# Nanobody Replacements Against Phosphinothricin N-Acetyltransferase

The target is phosphinothricin N-acetyltransferase from *Suttonella*; the sequence shown may be one domain of it. The binder is a nanobody, and residues are numbered sequentially along each chain.

Target sequence: MTYQIRSYQPEDAAAIAEIFAYYVCHTTISFAETAPDAAQTAALAEDIRALSPYFVAELEGEVMGYAYAKPWGKMAGFARTYESTIYLRHSRDKALCKGMGEALYKALIEGIAAQSKVRSLYGVVVADNLPSHRLHEKLGFTKAAVLTDIGYKQGQWLDLWYWRYDFY

Starting design: QVQLQESGGGLVQAGGSLRLSCAASGNISSIFGMGWYRQAPGKEREFVAGIYDTSTFYADSVKGRFTISRDNAKNTVYLQMNSLKPEDTAVYYCAARVAGVSGNYWGQGTQVTVSS

Modelled complex:
């Protein structure tokens, strides 16, 4: 029994909200202080899907992770530079979900390449999220920048690392 | 190190067909996606078609006319181009996406010219 990568469906929004809420409430991985609910997650997903592929990883009917991207910023000059988002369910069976983050990110990379003229994709990772750093490195991203003391959460100042993937 | 060799380009009348081939060699076990891009004079290289695992992807301008396929035993991808139009005239490049490296490995390109 193995996970499958497929496109987001509106029914996934509740599971996605649950996955993200863990990281908001219990970690410094997301700088958000409040997590969107299922309805807010679904509304955001429709905005995202207008511009980017949106994939989920599913094991036996349960959503175990998701990935999408969006333009770096609102100005037209950023339209060809995207920022990725990828999260895996915290409580997942790690043996059954081995390689899932890599598979999900590869699908996102291929989907972006096919859908748009995007030149680069940035992953933004808090400094102490070592599994995410290893995943970005494994996929061929290179370190582009570090912004020190850019976030504050759980009583500590946090650094962000910017990982860059070039499509061409 | 991956090497890509395209073949099958040429001159064809509008409405005609061509089949492009791209054979991959070298460190092919690390390839996770393959596809085709094209570049017309004075324009940027643009995506045409791609294949990842069992999924295929197409640019809107070629959907319904072009088909990508893969022969895993030969490490070769094919692009069947039907109902060709003058605006399809370009150099077509095979591309391979490799784990651990950003961007594509590229072939040398093959010219496709569609006359009206």
């Amino acid at each position: 029994m193995t996970y499958q990568i497929r496109s987001y469906q509106p029914e996934d929004a509740a599971a996605i909200a649950e996955i993200f809420a863990y990281y908001v409430c219990h970690t410094t991985i997301s700088f958000a202080e409040t997590a969107p609910d299922a309805a807010q997650t679904a509304a955001l997903a429709e905005d995202i899907r207008a511009l980017s592929p949106y994939f989920v990883a599913e094991l036996e009917g349960e959503v175990m992770g998701y990935a999408y991207a969006k333009p770096w910023g609102k100005m037209a000059g950023f339209a060809r530079t995207y920022e990725s988002t990828i999260y895996l369910r915290h409580s997942r069976d790690k043996a059954l979900c081995k390689g899932m983050g890599e598979a999900l990110y590869k699908a996102l990379i291929e989907g972006i390449a096919a859908q748009s003229k995007v030149r680069s994709l940035y992953g933004v990772v808090v400094a102490d999220n070592l599994p995410s750093h290893r995943l970005h490195e494994k996929l061929g991203f290179t370190k582009a920048a570090v912004l020190t003391d850019i976030g504050y959460k759980q009583g500590q100042w946090l650094d962000l690392w910017y990982w860059r993937y070039d499509f061409y | 190190q991956v090497q890509l060799q395209e073949s099958g380009g040429g001159l064809v009348q509008a409405g005609g067909s061509l089949r492009l081939s791209c054979a991959a060699s070298g460190n092919i076990s690390s390839i996770f996606g393959m596809g085709w891009y094209r570049q017309a004079p004075g324009k940027e290289r643009e995506f045409v078609a791609g294949i990842y695992d069992t999924s295929t992807f197409y640019a809107d301008s070629v959907k319904g006319r072009f088909t990508i396929s893969r022969d895993n035993a030969k490490n070769t991808v094919y692009l069947q181009m039907n109902s060709l139009k003058p605006e399809d005239t370009a150099v077509y490049y095979c591309a391979a996406r490799v784990a651990g490296v950003s961007g594509n490995y590229w072939g040398q390109g093959t010219q496709v010219t569609v006359s009206s």

Every structure and every outcome described here was computed by a structure prediction model; none was measured in the laboratory.

## G33P + Y52H + Y58T

The mutant carrying G33P in CDR1 with Y52H and Y58T in CDR2 underperformed the starting design in silico by a wide margin. In the starting design, binder Tyr52 hydrogen-bonded to the backbone of target Ala103 and packed against target Lys106, Ala107 and Glu110. Binder Gly33 and Tyr58 made only light contact, with target Glu110 and Ala114 respectively. The model could not place the mutant reliably on the target, so no new contacts can be described. The three replacements came together, and the loss cannot be assigned to any one of them. The starting design was kept.

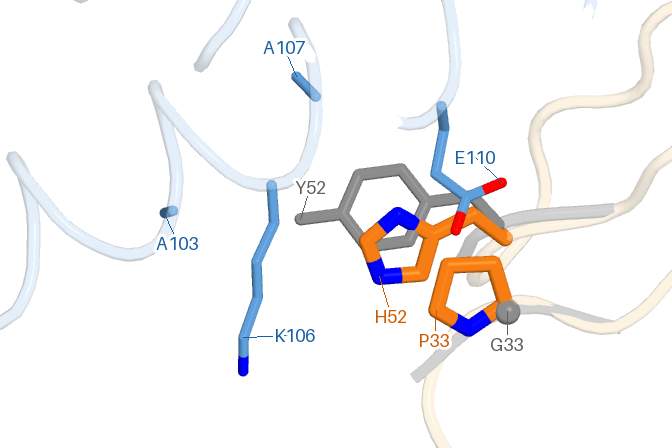
Y52H and G33P laid onto the earlier design's pose, with the old side chains in gray, the new ones in orange and target residues Ala103, Lys106, Ala107 and Glu110 in blue. Only one of the repeated predictions is pictured each time, with dashes for its possible hydrogen bonds; the discussion ignores those that don't recur across predictions.

## Y52E

Y52E, a single replacement in CDR2, was predicted to destabilize the complex severely relative to the starting design. It removed the same Tyr52 contacts with target Ala103, Lys106, Ala107 and Glu110, and again the model settled on no dependable pose. Glutamate could in principle have paired with target Lys106, but it also brought a negative charge towards target Glu110, and that repulsion may have contributed. The starting design was still the best design so far.

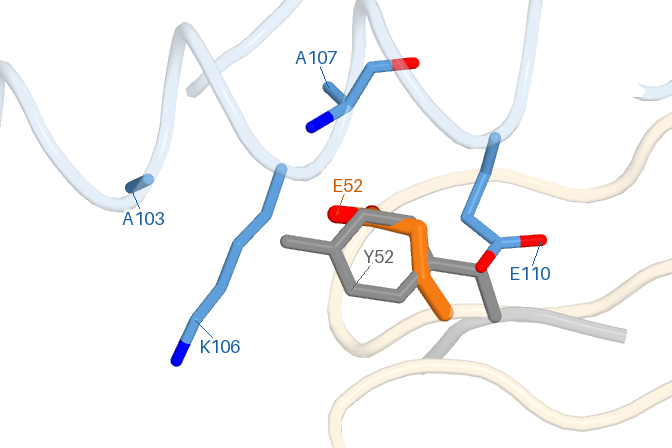
Y52E, with target residues Ala103, Lys106, Ala107 and Glu110.

## F32I + G100S + N104L

Predicted affinity was far lower for the mutant combining F32I in CDR1 with G100S and N104L in CDR3. Before the change, binder Phe32 packed against target Lys106 and Glu110, binder Gly100 shared a backbone-to-backbone hydrogen bond with target Lys138, and the side chain of binder Asn104 hydrogen-bonded to the backbone of target Phe167. No trustworthy arrangement was predicted afterwards. Leucine cannot form the hydrogen bond that Asn104 made, which is one possible factor, but the three effects cannot be separated. The starting design was retained.

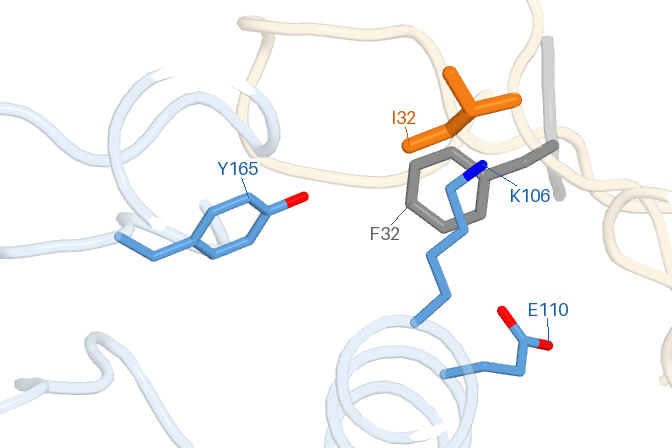
F32I, with target residues Lys106, Glu110 and Tyr165.

## R97Y

The R97Y mutant, altered in CDR3, fell far below the starting design in silico. Binder Arg97 had formed a salt bridge with target Glu110 while packing against target Ile109, Glu110 and Tyr165. Tyrosine cannot form a salt bridge, and its rigid ring is a poor stand-in for a long, flexible side chain; that difference in shape may have mattered. The model offered no reliable pose to test the idea, and the starting design stayed in place.

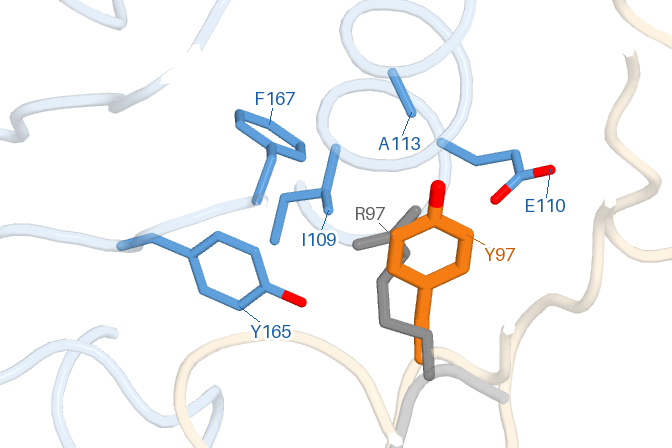
R97Y, with target residues Ile109, Glu110, Ala113, Tyr165 and Phe167.

## G33S

G33S, in CDR1, outperformed the starting design in silico. Where binder Gly33 had made only light contact with target Glu110, Ser33 hydrogen-bonded to that residue and packed against it. Elsewhere, binder Arg97 gained a hydrogen bond to the backbone of target Phe167, while binder Ser102 lost its backbone-to-backbone hydrogen bond with target Gly140. A small polar side chain facing an acidic one is a plausible reason for the gain. This mutant became the best design so far.

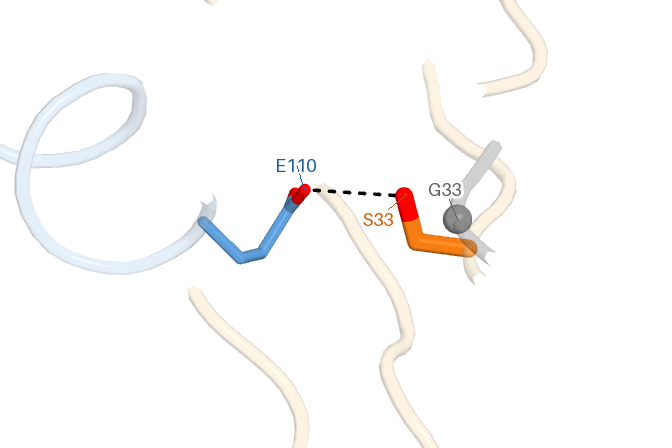
G33S, with target residue Glu110.

## S102R

Replacing Ser102 in CDR3 with arginine, S102R, was predicted to destabilize the complex drastically compared with the best design so far. The side chain of binder Ser102 had hydrogen-bonded to the backbone of target Gly140 and Asp166, and the residue had packed against target Tyr165 and Asp166. With arginine the predicted pose was no longer dependable. Arginine is much larger than serine and may not have fitted in so close a contact. The G33S design was carried forward.

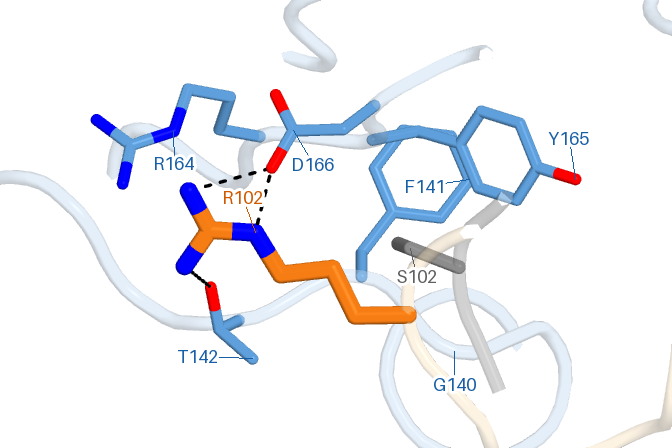
S102R, with target residues Gly140, Phe141, Thr142, Arg164, Tyr165 and Asp166.

## G50N

The G50N mutant, changed in CDR2, had lower predicted affinity than the best design so far. Binder Gly50 had no lasting contact with the target, whereas Asn50 hydrogen-bonded to target Glu110. At the same time, binder Arg97 lost its packing against target Ile109. The added bulk may have disturbed this neighbouring contact, at a cost the new hydrogen bond did not repay. The G33S design remained the reference.

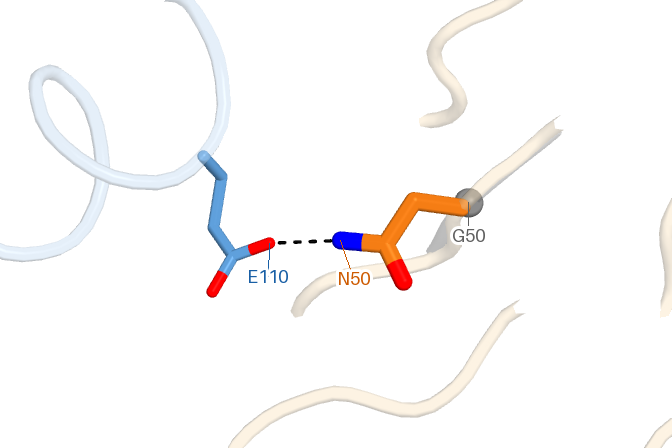
G50N, with target residue Glu110.

## G103R

G103R, in CDR3, underperformed the best design so far by a large margin in silico. Binder Gly103 had shared a backbone-to-backbone hydrogen bond with target Asp166. Arginine's charge might seem suited to an aspartate, yet the model found no convincing pose. A long side chain where there had been none may have kept the two backbones apart. The G33S design was kept.

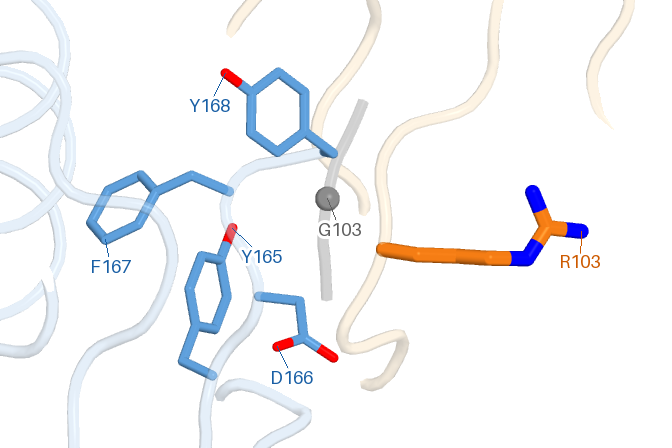
G103R, with target residues Tyr165, Asp166, Phe167 and Tyr168.

## F57E

Predicted affinity dropped sharply with F57E, a CDR2 replacement. Binder Phe57 had packed against target Glu110, Gly111 and Ala114. Glutamate gives up the aromatic surface and places a negative charge near target Glu110, a likely source of repulsion. No reliable pose emerged for the mutant, and the G33S design was not displaced.

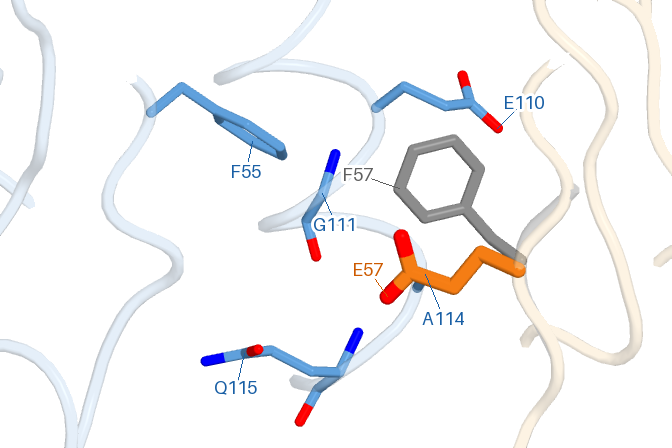
F57E laid onto the earlier design's pose, with target residues Phe55, Glu110, Gly111, Ala114 and Gln115.

## S55L

S55L, also in CDR2, was predicted to stabilize the complex relative to the best design so far. Binder Ser55 had made no lasting contact with the target. Leu55 lightly touched target Ile5, Phe55 and Ala107, all apolar, and a greasy side chain probably suits these neighbours better than serine does. The design carrying G33S and S55L became the best design so far.

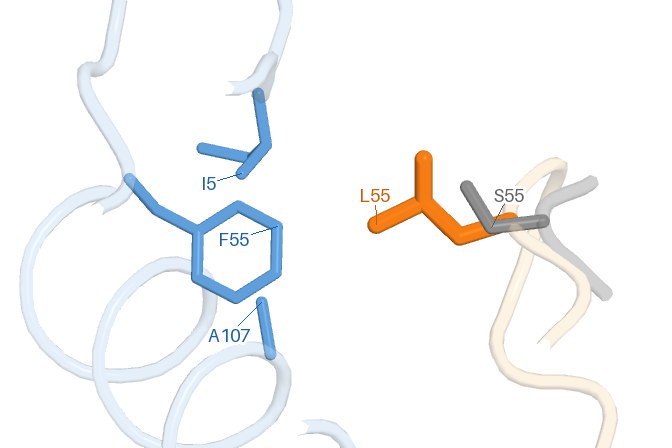
S55L, with target residues Ile5, Phe55 and Ala107.

## N104K

The N104K mutant, changed in CDR3, underperformed the best design so far in silico. Binder Asn104 had made only light contact with target Phe167; the Lys104 side chain hydrogen-bonded to that residue's backbone. On contacts alone this looks like an improvement, so they do not explain the lower predicted affinity. The design with G33S and S55L was retained.

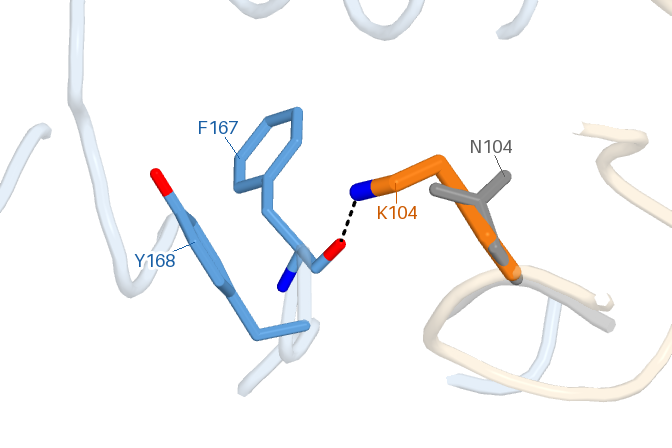
N104K, with target residues Phe167 and Tyr168.

## R97M

R97M, in CDR3, performed about as well in silico as the best design so far. Binder Arg97 had packed against target Ile109, formed a salt bridge with target Glu110 and hydrogen-bonded to target Tyr165. Met97 gave up both polar contacts but packed against target Ile109 and Phe167, and the backbone of binder Gly103 gained a hydrogen bond to target Tyr165. Methionine is long, flexible and apolar, so its packing may have offset the lost salt bridge. With no clear gain, the replacement was not carried forward.

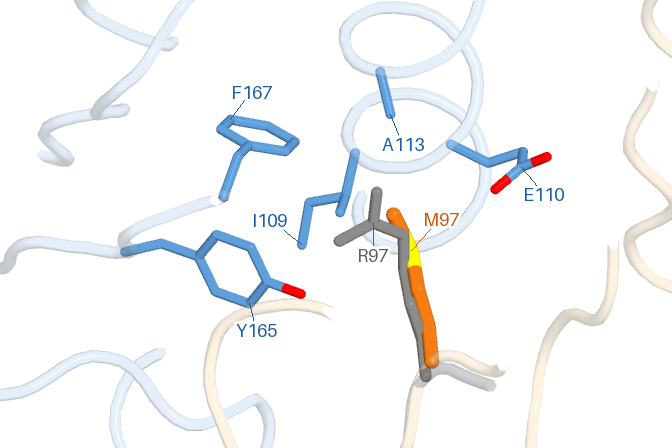
R97M, with target residues Ile109, Glu110, Ala113, Tyr165 and Phe167.

## A99E + G100E + S102A

The mutant combining A99E, G100E and S102A, all in CDR3, had essentially unchanged predicted affinity. Binder Glu99 formed a salt bridge with target Lys106, though it also sat near the like charge of target Glu102; Ala99 had made only light contacts there. Glu100 kept the backbone-to-backbone hydrogen bond with target Lys138 and added packing against it. Ala102 lost the serine's hydrogen bonds to the backbone of target Gly140 and Asp166 but still packed against target Tyr165 and Asp166. Binder Glu44 also lost its salt bridge with target Arg80. Gains and losses may have balanced, but their separate weights are unknown. The design with G33S and S55L stayed the best.

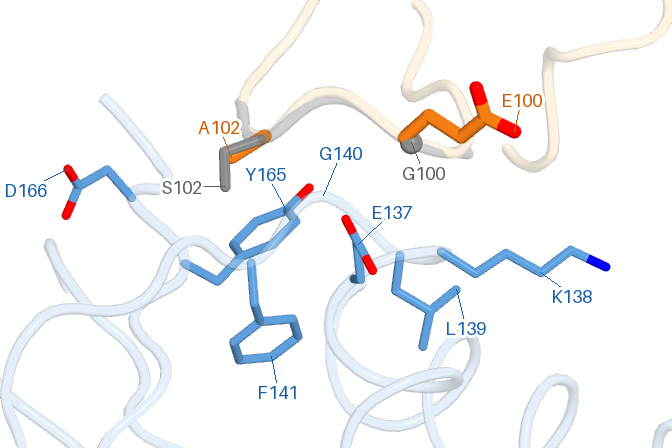
S102A and G100E, with target residues Glu137, Lys138, Leu139, Gly140, Phe141, Tyr165 and Asp166.

## Y52I + G103W + N104I

Y52I in CDR2, together with G103W and N104I in CDR3, was predicted to destabilize the complex relative to the best design so far. Ile52 packed against target Lys106 and Glu110 but lost the tyrosine's hydrogen bond to the backbone of target Ala103. Trp103 had no lasting contact, so the backbone-to-backbone hydrogen bond with target Asp166 was gone. Ile104 touched target Phe167 only lightly, as Asn104 had. The lost backbone pairing at position 103 may have contributed, but the combination does not isolate it. The design with G33S and S55L was kept.

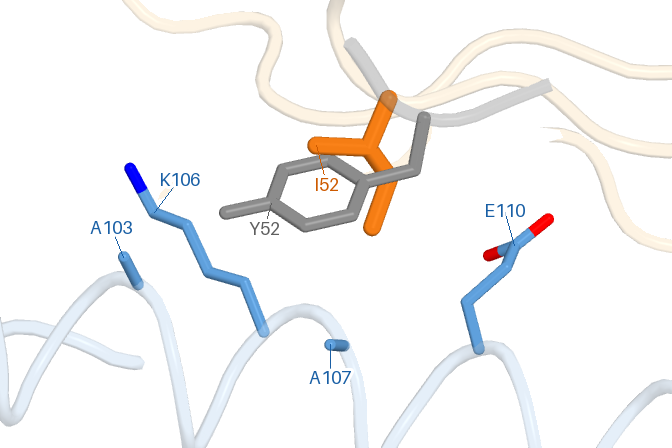
Y52I, with target residues Ala103, Lys106, Ala107 and Glu110.

## S33A + Y52V + A99E

The mutant joining S33A in CDR1, Y52V in CDR2 and A99E in CDR3 outperformed the best design so far in silico. Ala33 kept only light contact with target Glu110, losing the serine's hydrogen bond. Val52 gave up the hydrogen bond to the backbone of target Ala103 but packed against target Lys106 and Glu110. Glu99 formed a salt bridge with target Lys106, again close to target Glu102. The opposite charges of Glu99 and Lys106 offer a plausible source of benefit, although the three contributions remain unseparated. This mutant became the new best design.

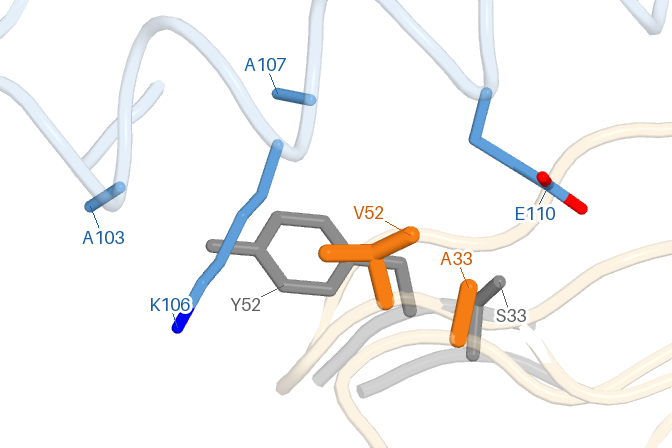
Y52V and S33A, with target residues Ala103, Lys106, Ala107 and Glu110.

## Final design

The last mutant was the best overall, with far higher predicted affinity than the starting design. It differs from that design by G33A, Y52V, S55L and A99E.

Final design: QVQLQESGGGLVQAGGSLRLSCAASGNISSIFAMGWYRQAPGKEREFVAGIVDTLTFYADSVKGRFTISRDNAKNTVYLQMNSLKPEDTAVYYCAARVEGVSGNYWGQGTQVTVSS

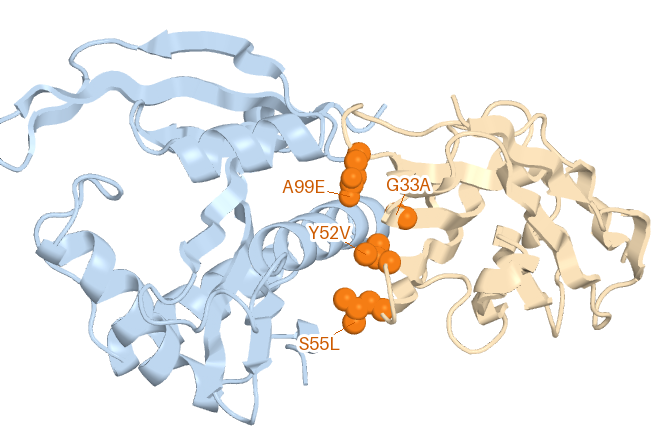
The whole final complex, with the target in pale blue, the binder in pale orange and the side chains that differ from the start shown as orange spheres.

## What this target wants from a binder

The predictions favor a largely apolar CDR2 surface and a closely fitted CDR3. Position 57 should stay aromatic, since Phe57 packs against target Glu110, Gly111 and Ala114 and glutamate there was strongly disfavored. Position 55 gains from an apolar side chain such as leucine. Position 52 tolerates tyrosine or, in combination, valine, but not glutamate. Position 33 suits a small residue: serine helped alone, and alanine was accepted within a better combination. Glycine remains the safer choice at position 50.

In CDR3, position 97 accepts a long, flexible side chain, either arginine or methionine, but not tyrosine. Glutamate at position 99 can pair with target Lys106, though its own benefit was never isolated. Position 102 should stay small, and position 103 is best left as glycine, whose backbone pairs with target Asp166. Asparagine is the safest choice at position 104, because no replacement there accompanied a gain. Above all, the predictions advise against bulky side chains at positions 102 and 103, and against new negative charge beside target Glu110.